# Reading an antibody interface with a DUF2190 protein

The target was a DUF2190 domain-containing protein from Geobacteraceae: MRPGNRYNYFIQGAIPRYRFVTPGTVDRSVKVAAGATAPLIGVCHDINLADGERGDIVRDAMPEIEYGGTITRGDLLTADAEGRAIAVVDPAAGTTVYYGAIAEVSGVVGDICPTFLAIGKLIGPAV

The starting binder was an antibody Fv: VH: EVQLVESGGGLVQPGGSLRLSCATSGYTSDPLKIHWVRQAPGKGLEWVASIRPGYEFINYNQRFKGRFTISLDKSKRTAYLQMNSLRAEDTAVYYCASSLSPPLKYWGQGTLVTVSS VL: DIQMTQSPSSLSASVGDRVTITCRASQSLITNGVNDLHWYQQKPGKAPKVLISYASRLQSGVPSRFSGSGSGTDFTLTISSLQPEDFATYYCQHRQGTLYTFGQGTKVEIK

In silico complex, binder last:
């Protein structure tokens, strides 16, 4: 695993290790990303982060992320309801899906695997 | 808009080699996967290989293992398919295609490879 | 590996007809709760074009007369009122792990 740049944030709600994170509700804060429509900015890596404290978020390079489903190497990854990695599917009409990483290895739910952070979005068809 | 243009097809004798090119343009920062798909005259579509730029995410249809090699030159935004030990049954139109997810959304117009004596 | 069989292999129909094409898989195509089955149209001399993704999601710019249905192992592409420009060959496609597989195709001809 290659360490990435780490940035310190205020933690809104406890964040388990190996989860995607999204911006919190106040400046310089983060919370667990709770689904594919949450904008992604990085991952909580190998340390659980406690609510109301400050913690580090990895924003580039190759952090590990816990898989929330069956993943094939090379899959583009987004967050499930708990901030775990799942494979991106095309967005529904009128929605935007955010992706945050590319899988380096195949795996199944519960596996903790290295990924390449790659942040972007897919915009669904207009309604 | 993403655009894909294949080139390098032509007539080649059995046992020969060809390298196909897939030039891409209209690229955003998206990490699009590039695919080669072929279609023999009057036949259906057959997936050949894929590569995701920026790392070694290369996959092959086992049918072509050892004969075909996919590669990418990021500076030229061009994917390649090196085809060796060509056989008559490799005669086909070869398409390149691109996607972020399983459905192959962007396609080139294809380049014809004919393998005959 | 998963085999996919399309039915019929070809059909002839008139403008205005309702056309159905089926794709049957040897195993369920559901991965992570999603049907990984996609439909393409290919006109003679042209590249394929995706019509439907994930069994039922109509792609941008595709006329609403096209629809997809089904789940698991049995899938249907429907054209509600066939138009002259719909004369083409239609393919279903699945990805299993790293492998992409197409059905054998269904040719739709105009009477």
């Amino acid at each position: 695993m290659r360490p990435g740049n780490r940035y310190n944030y205020f933690i809104q709600g406890a964040i388990p290790r190996y989860r995607f994170v999204t911006p919190g509700t106040v400046d310089r804060s983060v919370k667990v990303a709770a689904g594919a429509t949450a904008p992604l900015i990085g991952v909580c890596h190998d340390i659980n982060l406690a609510d109301g404290e400050r913690g580090d978020i990895v924003r580039d390079a190759m952090p590990e992320i816990e898989y929330g489903g069956t993943i094939t190497r090379g899959d583009l990854l987004t967050a499930d309801a708990e901030g775990r990695a799942i494979a991106v599917v095309d967005p529904a009409a009128g929605t935007t899906v955010y992706y945050g990483a590319i899988a380096e290895v195949s795996g199944v739910v519960g596996d903790i695997c290295p990924t390449f952070l790659a942040i972007g979005k897919l915009i669904g068809p207009a309604v | 808009e993403v655009q894909l243009v294949e080139s390098g097809g032509g007539l080649v004798q059995p046992g020969g080699s060809l390298r196909l090119s897939c030039a891409t343009s209209g690229y955003t920062s998206d990490p699009l996967k590039i695919h080669w798909v072929r279609q023999a005259p009057g036949k259906g579509l057959e997936w050949v290989a894929s590569i995701r730029p920026g790392y070694e995410f290369i996959n092959y249809n086992q049918r072509f293992k050892g004969r075909f090699t996919i590669s990418l030159d990021k500076s030229k935004r061009t994917a390649y398919l090196q085809m060796n030990s060509l056989r008559a049954e490799d005669t086909a139109v070869y398409y390149c295609a691109s996607s972020l997810s399983p459905p192959l959304k962007y396609w080139g117009q294809g380049t014809l490879v004919t393998v005959s004596s | 590996d998963i085999q996919m069989t399309q039915s019929p292999s070809s059909l002839s129909a008139s403008v205005g007809d309702r056309v159905t094409i089926t794709c049957r898989a040897s195993q369920s195509l559901i991965t992570n709760g999603v049907n990984d089955l996609h439909w393409y149209q290919q006109k003679p001399g042209k590249a394929p074009k995706v019509l439907i993704s994930y069994a039922s999601r109509l792609q941008s710019g595709v006329p609403s007369r096209f629809s997809g249905s089904g789940s698991g192992t049995d899938f249907t592409l429907t054209i509600s009122s066939l138009q002259p420009e719909d004369f083409a060959t239609y393919y279903c496609q699945h990805r299993q792990g790293t492998l992409y597989t197409f059905g054998q195709g269904t040719k739709v001809e105009i009477k």

Binder residues are marked HC (heavy chain) or LC (light chain) and numbered sequentially along each chain; unmarked residues belong to the target. All structures and binding outcomes here were computed, with no affinity measurements behind them.

The site combined hydrophobic strand residues with polar edges and loops. In the starting model, the HC covered Leu76, Tyr99, Ile102, Phe116 and Leu122, while the LC reached Thr70 and Asp75. Both chains met the loop around Asp90.

## 1. HC K105P and LC R95D

With HC K105P in CDR-H3 and LC R95D in CDR-L3, predicted binding was far weaker than for the starting design. HC Lys105 had formed a salt bridge with Asp90, and LC Arg95 with Asp75. The mutant could not be placed reliably. Lost charge pairing and repulsion near Asp75 were plausible causes, but their shares could not be separated.

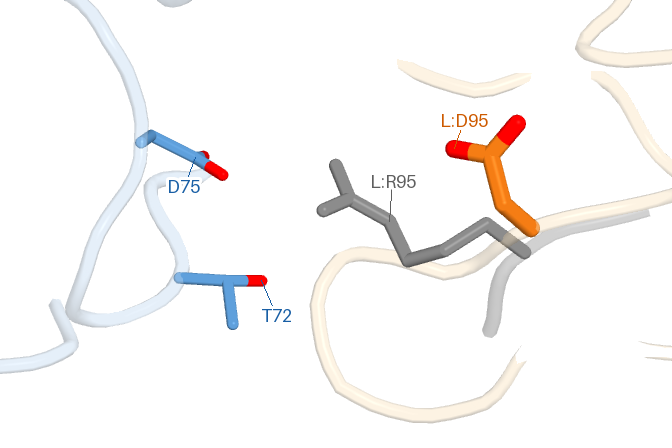
LC R95D near Thr72 and Asp75, with the old side chain gray, the new one orange and target residues blue. Here and below, any dashes link polar atoms that lie close in one sampled model; the text goes by what most predictions agree on, which may be fewer bonds.

## 2. HC F57V and LC R95H

Pairing HC F57V in CDR-H2 with LC R95H ranked far worse than the start. HC Phe57 had lain against Gly74, Ile102, Glu104 and Phe116. No dependable binding geometry emerged, though valine offers less surface, and a shorter, mostly neutral histidine would probably pair poorly with Asp75.

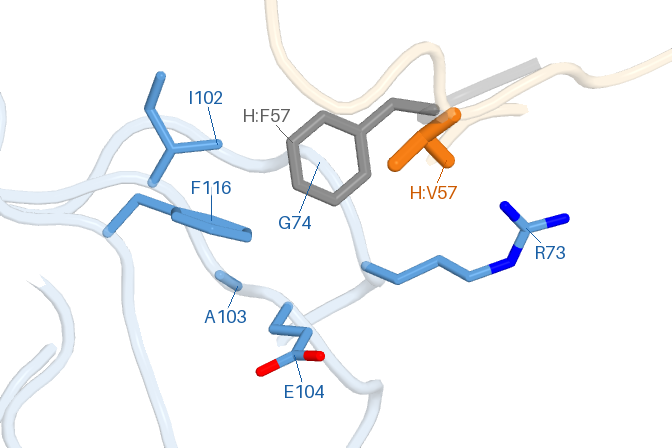
HC F57V laid onto the earlier pose, near Gly74, Ile102, Glu104 and Phe116.

## 3. HC S101H and LC N32V

Computed binding went down sharply with HC S101H in CDR-H3 and LC N32V in CDR-L1. HC Ser101 had hydrogen-bonded to Asp90, and LC Asn32 to the Thr70 backbone. Valine's side chain cannot form such a bond, and histidine may have been too bulky, but the mutant's placement was too uncertain to tell.

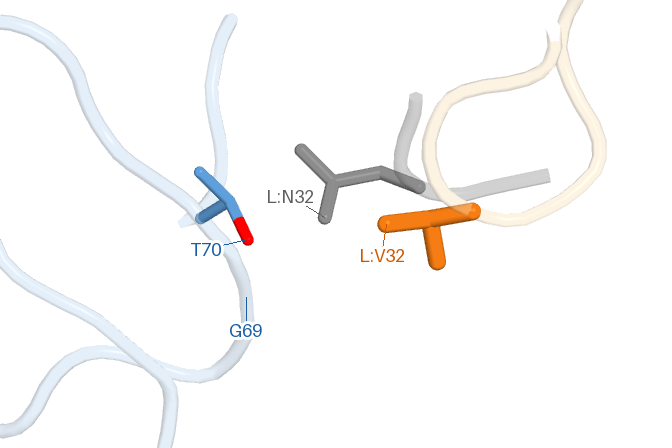
LC N32V laid onto the earlier pose, beside Gly69 and Thr70.

## 4. HC L100E

The CDR-H3 substitution HC L100E left predicted binding about the same and was not kept. Glutamate rested against Leu76 and Leu122 as leucine had, and HC Phe57 gained contact with Arg73. The glutamate's methylene groups may have supplied enough nonpolar surface to stand in for leucine.

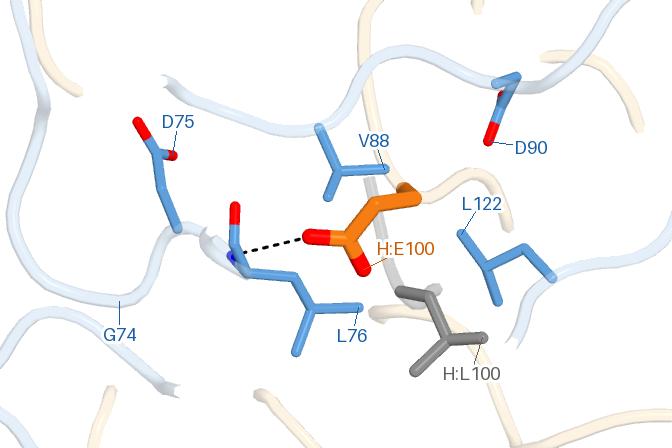
HC L100E with Leu76, Val88, Asp90 and Leu122.

## 5. LC R57K

On its own, LC R57K in CDR-L2 was predicted to impair binding severely. LC Arg57 had donated a hydrogen bond to the Asp90 backbone, and the mutant had no trustworthy docked arrangement. Since lysine preserved the charge, arginine's reach and flat, hydrogen-bonding guanidinium group probably mattered.

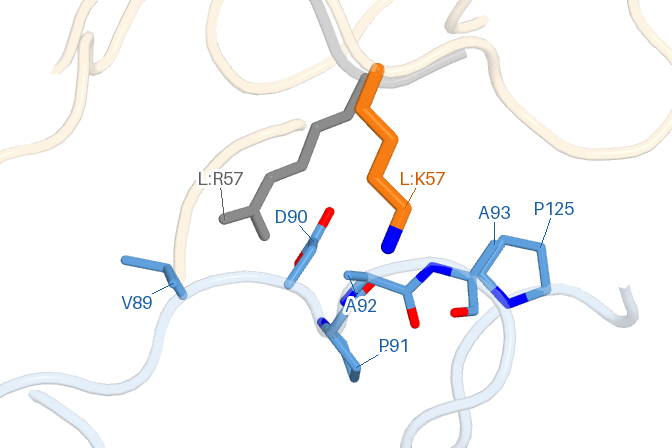
LC R57K laid onto the earlier pose, near Val89, Asp90, Pro91 and Ala92.

## 6. HC P31V and HC S101T

Together, HC P31V in CDR-H1 and HC S101T were predicted to stabilize the complex, and this mutant became the current lead. HC Val31 kept proline's contacts with Tyr99 and Ile102 and added Leu76. HC Thr101 retained the hydrogen bond to Asp90 while also nestling against that residue and Val88. Both branched side chains seemed to fill space without sacrificing existing interactions, although neither was tested alone.

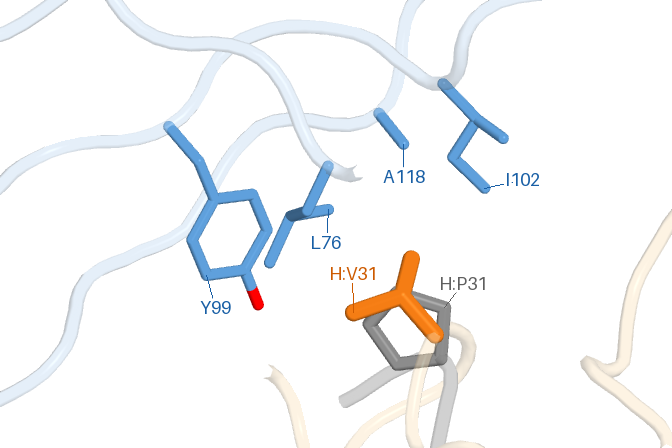
HC P31V among Leu76, Tyr99, Ile102 and Ala118.

## 7. HC F57P and HC K105R

The mutant carrying HC F57P and HC K105R ranked level with the current lead and was set aside. HC Pro57 touched Arg73 in place of Gly74, Ile102 and Glu104, while HC Arg105 preserved the Asp90 salt bridge. LC Val34 lost contact with Val89. An aromatic ring at HC position 57 thus appeared dispensable, at least in this pairing.

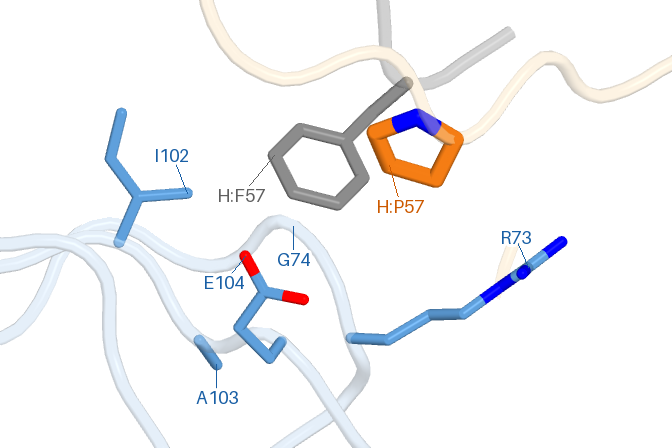
HC F57P with Arg73, Gly74, Ile102 and Glu104.

## 8. HC P103V

Computed binding hardly moved with HC P103V in CDR-H3, so proline stayed. Valine made fuller contact with Asp90, which proline had only grazed, but LC Val34 again parted from Val89. The gain and loss may have offset each other.

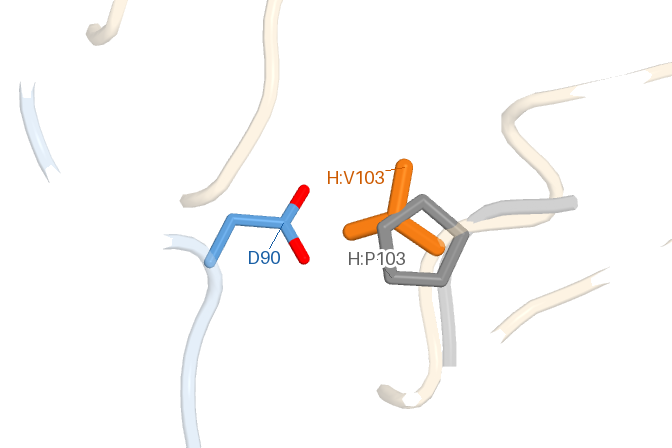
HC P103V beside Asp90.

## 9. HC V31F and LC G97R

Combining HC V31F with LC G97R in CDR-L3 made no appreciable difference to predicted binding, and neither was retained. HC Phe31 kept Tyr99 and Ile102 but traded Leu76 for Ala118, and HC Ser29 gained a hydrogen bond to Tyr99. LC Arg97, like glycine, merely brushed Thr72. The extra bulk apparently brought no net benefit.

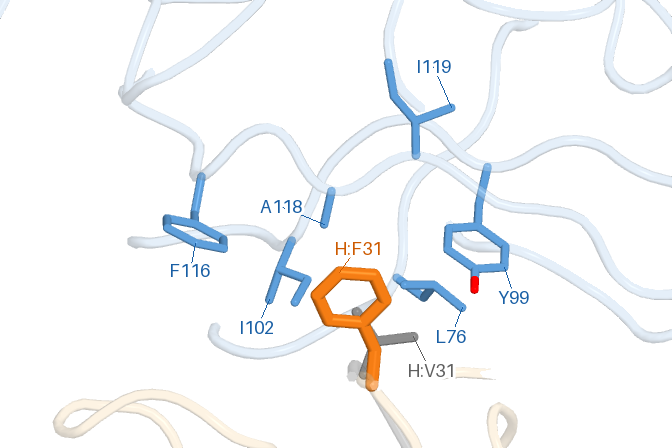
HC V31F near Leu76, Tyr99, Ile102 and Ala118.

## 10. HC K33I

HC K33I in CDR-H1 ranked about the same as the current lead and was not carried forward. Neither lysine nor isoleucine engaged the target consistently, which likely explained the indifference. A contact between LC Ser60 and Pro125 disappeared without evident cost.

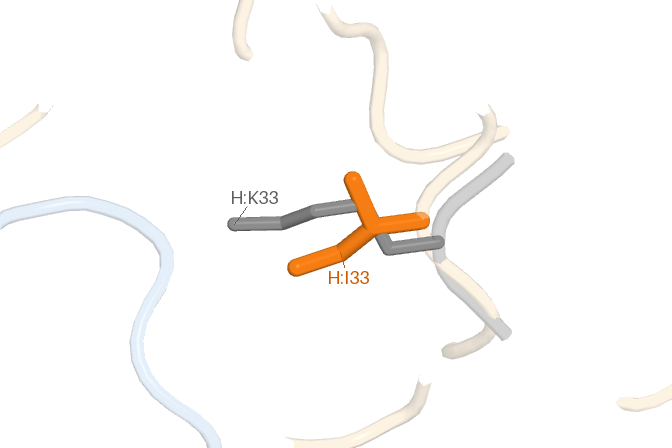
HC K33I, with no target residue close enough to draw.

## 11. HC P102Y

With HC P102Y in CDR-H3, predicted binding was far stronger, and the mutant became the current lead. Proline had made no consistent target contact, and tyrosine only skimmed Ala87 and Val88, so direct contact explained little.

The surroundings changed more. HC Thr101 gained a hydrogen bond to the Val88 backbone, LC Tyr54 gained one to Asp90, and HC Leu100 reached Asp90 while leaving Leu76. HC Val31 lost Ile102, and HC Asn59 lost its hydrogen bond to Arg73. Replacing a rigid proline may have let CDR-H3 settle more favorably against the target loop.

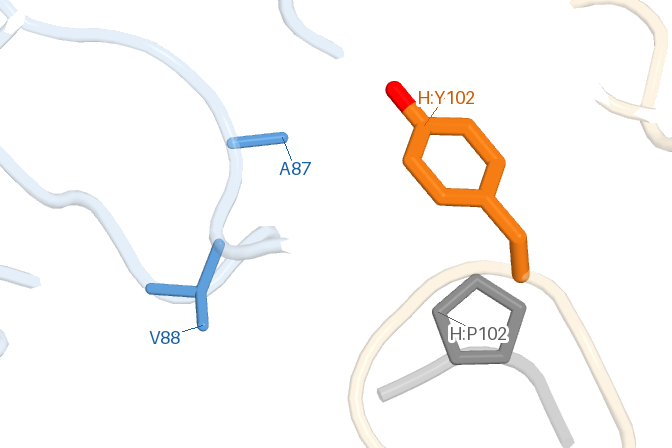
HC P102Y beside Ala87 and Val88.

## 12. HC K33I and LC R95N

HC K33I combined with LC R95N was predicted to destabilize the complex greatly. LC Arg95 had bridged to Asp75 and both touched and hydrogen-bonded to Thr72, whereas HC Lys33 had only grazed Asp75. Neither replacement held a lasting contact, and the LC Gly97 backbone lost its bond to Thr72. Because HC K33I alone had been neutral, albeit in an earlier lead, losing the arginine was the likelier cause.

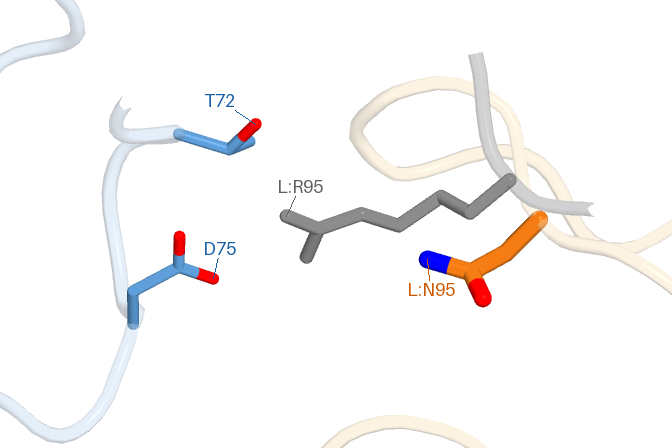
LC R95N with Thr72 and Asp75.

## 13. HC Y102F and LC N32T

The pair HC Y102F and LC N32T ranked far worse than the current lead. HC Phe102 leaned on Ala87, but LC Thr32 lost asparagine's Gly69 contact and Thr70 backbone bond, making only glancing contacts. HC Thr101 switched its hydrogen bond from Val88 back to Asp90, HC Leu100 left Asp90, and HC Asn59 regained Arg73 as HC Phe57 lost it. Either the missing LC bond or the altered HC contacts could have been responsible.

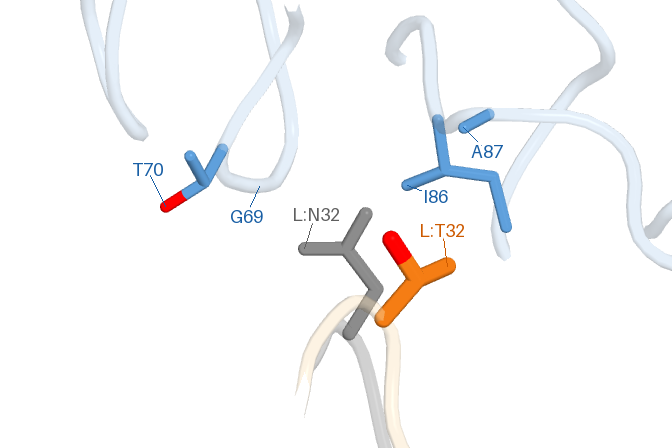
LC N32T near Gly69, Thr70, Ile86 and Ala87.

## 14. HC L100F and LC R95N

Computed binding went down steeply when HC L100F accompanied LC R95N. HC Phe100 kept Leu122 but lost leucine's contacts with Val88 and Asp90. LC Asn95 again failed to engage Thr72 or Asp75, and the LC Gly97 bond to Thr72 vanished too. The repetition cast further suspicion on losing arginine, though a poorly fitting ring may have contributed.

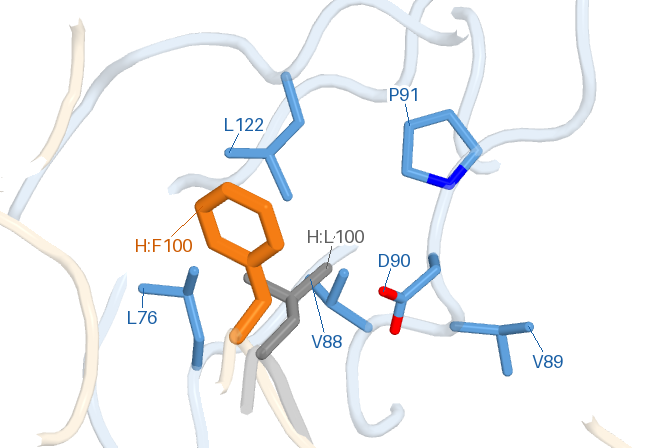
HC L100F with Leu76, Val88, Asp90 and Leu122.

## 15. LC Y54R and LC R57V

Changing CDR-L2 through LC Y54R and LC R57V was predicted to impair binding heavily. LC Tyr54 had lain along Val89 and Asp90, hydrogen-bonding to the aspartate's backbone and side chain; its replacement scarcely reached Val89. LC Val57 lost arginine's Asp90 backbone bond and Ala92 contact. LC Arg95 also left Thr72 and LC Val34 left Val89, although LC Thr31 gained Thr70. A nearby positive charge apparently could not replace well-placed hydrogen bonds.

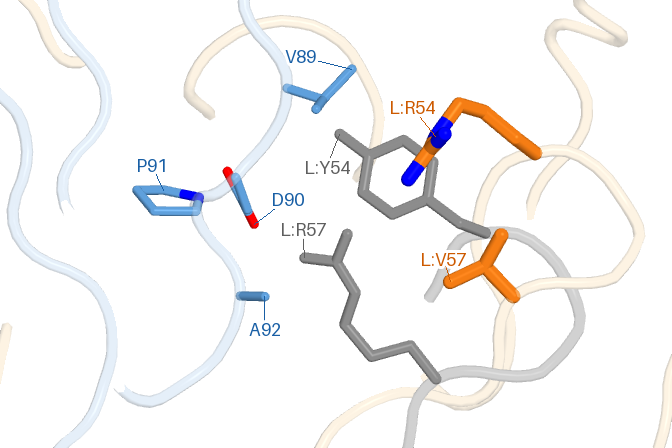
LC Y54R and LC R57V beside Val89, Asp90, Pro91 and Ala92.

## 16. HC V31A and HC T101V

Predicted binding was much weaker with HC V31A and HC T101V, leaving the current lead in place. HC Ala31 only brushed Leu76, Tyr99 and Leu122, where valine had sat against Tyr99. HC Val101 touched Val88 and Val89 but lacked the hydroxyl that had bonded to the Val88 backbone, and LC Val34 lost Val89. Reduced packing, the missing bond or both may have caused the drop.

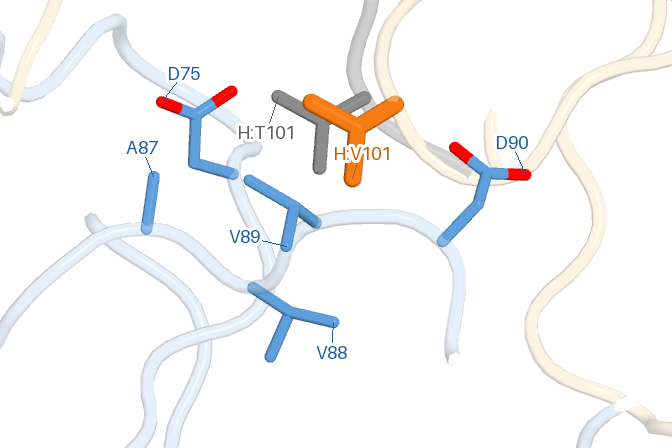
HC T101V near Ala87, Val88, Val89 and Asp90.

## The resulting design

The best design was mutant 11, which carried HC P31V, HC S101T and HC P102Y with an unchanged LC. It ranked far better than the start, and its interface was modelled with confidence.

Final sequence: VH: EVQLVESGGGLVQPGGSLRLSCATSGYTSDVLKIHWVRQAPGKGLEWVASIRPGYEFINYNQRFKGRFTISLDKSKRTAYLQMNSLRAEDTAVYYCASSLTYPLKYWGQGTLVTVSS VL: DIQMTQSPSSLSASVGDRVTITCRASQSLITNGVNDLHWYQQKPGKAPKVLISYASRLQSGVPSRFSGSGSGTDFTLTISSLQPEDFATYYCQHRQGTLYTFGQGTKVEIK

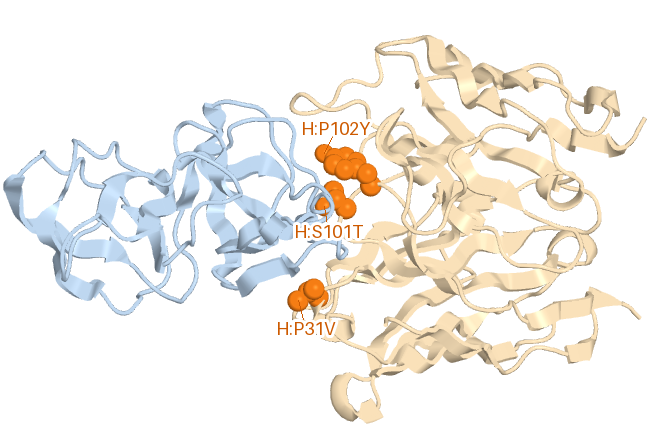
The whole final complex, with the target pale blue, the binder pale orange and side chains that differ from the start as orange spheres.

## What this target wants from a binder

The predictions favored precise polar contacts from the LC: Arg95 against Asp75 and Thr72, Tyr54 and Arg57 against Asp90, and Asn32 against the Thr70 backbone. Of these, only LC Arg57 was tested alone, so support for the others came from paired substitutions.

On the HC, they favored a medium-sized hydrophobic residue at position 31 against Tyr99, a small hydroxyl-bearing threonine at 101 beside Val88, and tyrosine over proline at 102, probably for its effect on loop shape. HC Leu100 covered Val88 and Leu122, while the untested HC Arg52, HC Tyr55 and HC Ile58 met Gly74, Phe116 and Arg73, respectively. HC positions 33, 57, 100, 103 and 105 each accepted a change in some background without predicted gain.

The changes to avoid were those that accompanied large predicted losses: removing the positive partner of Asp75, stripping hydrogen-bond donors from beside the target's loop backbones, and treating lysine as equivalent to arginine at LC position 57.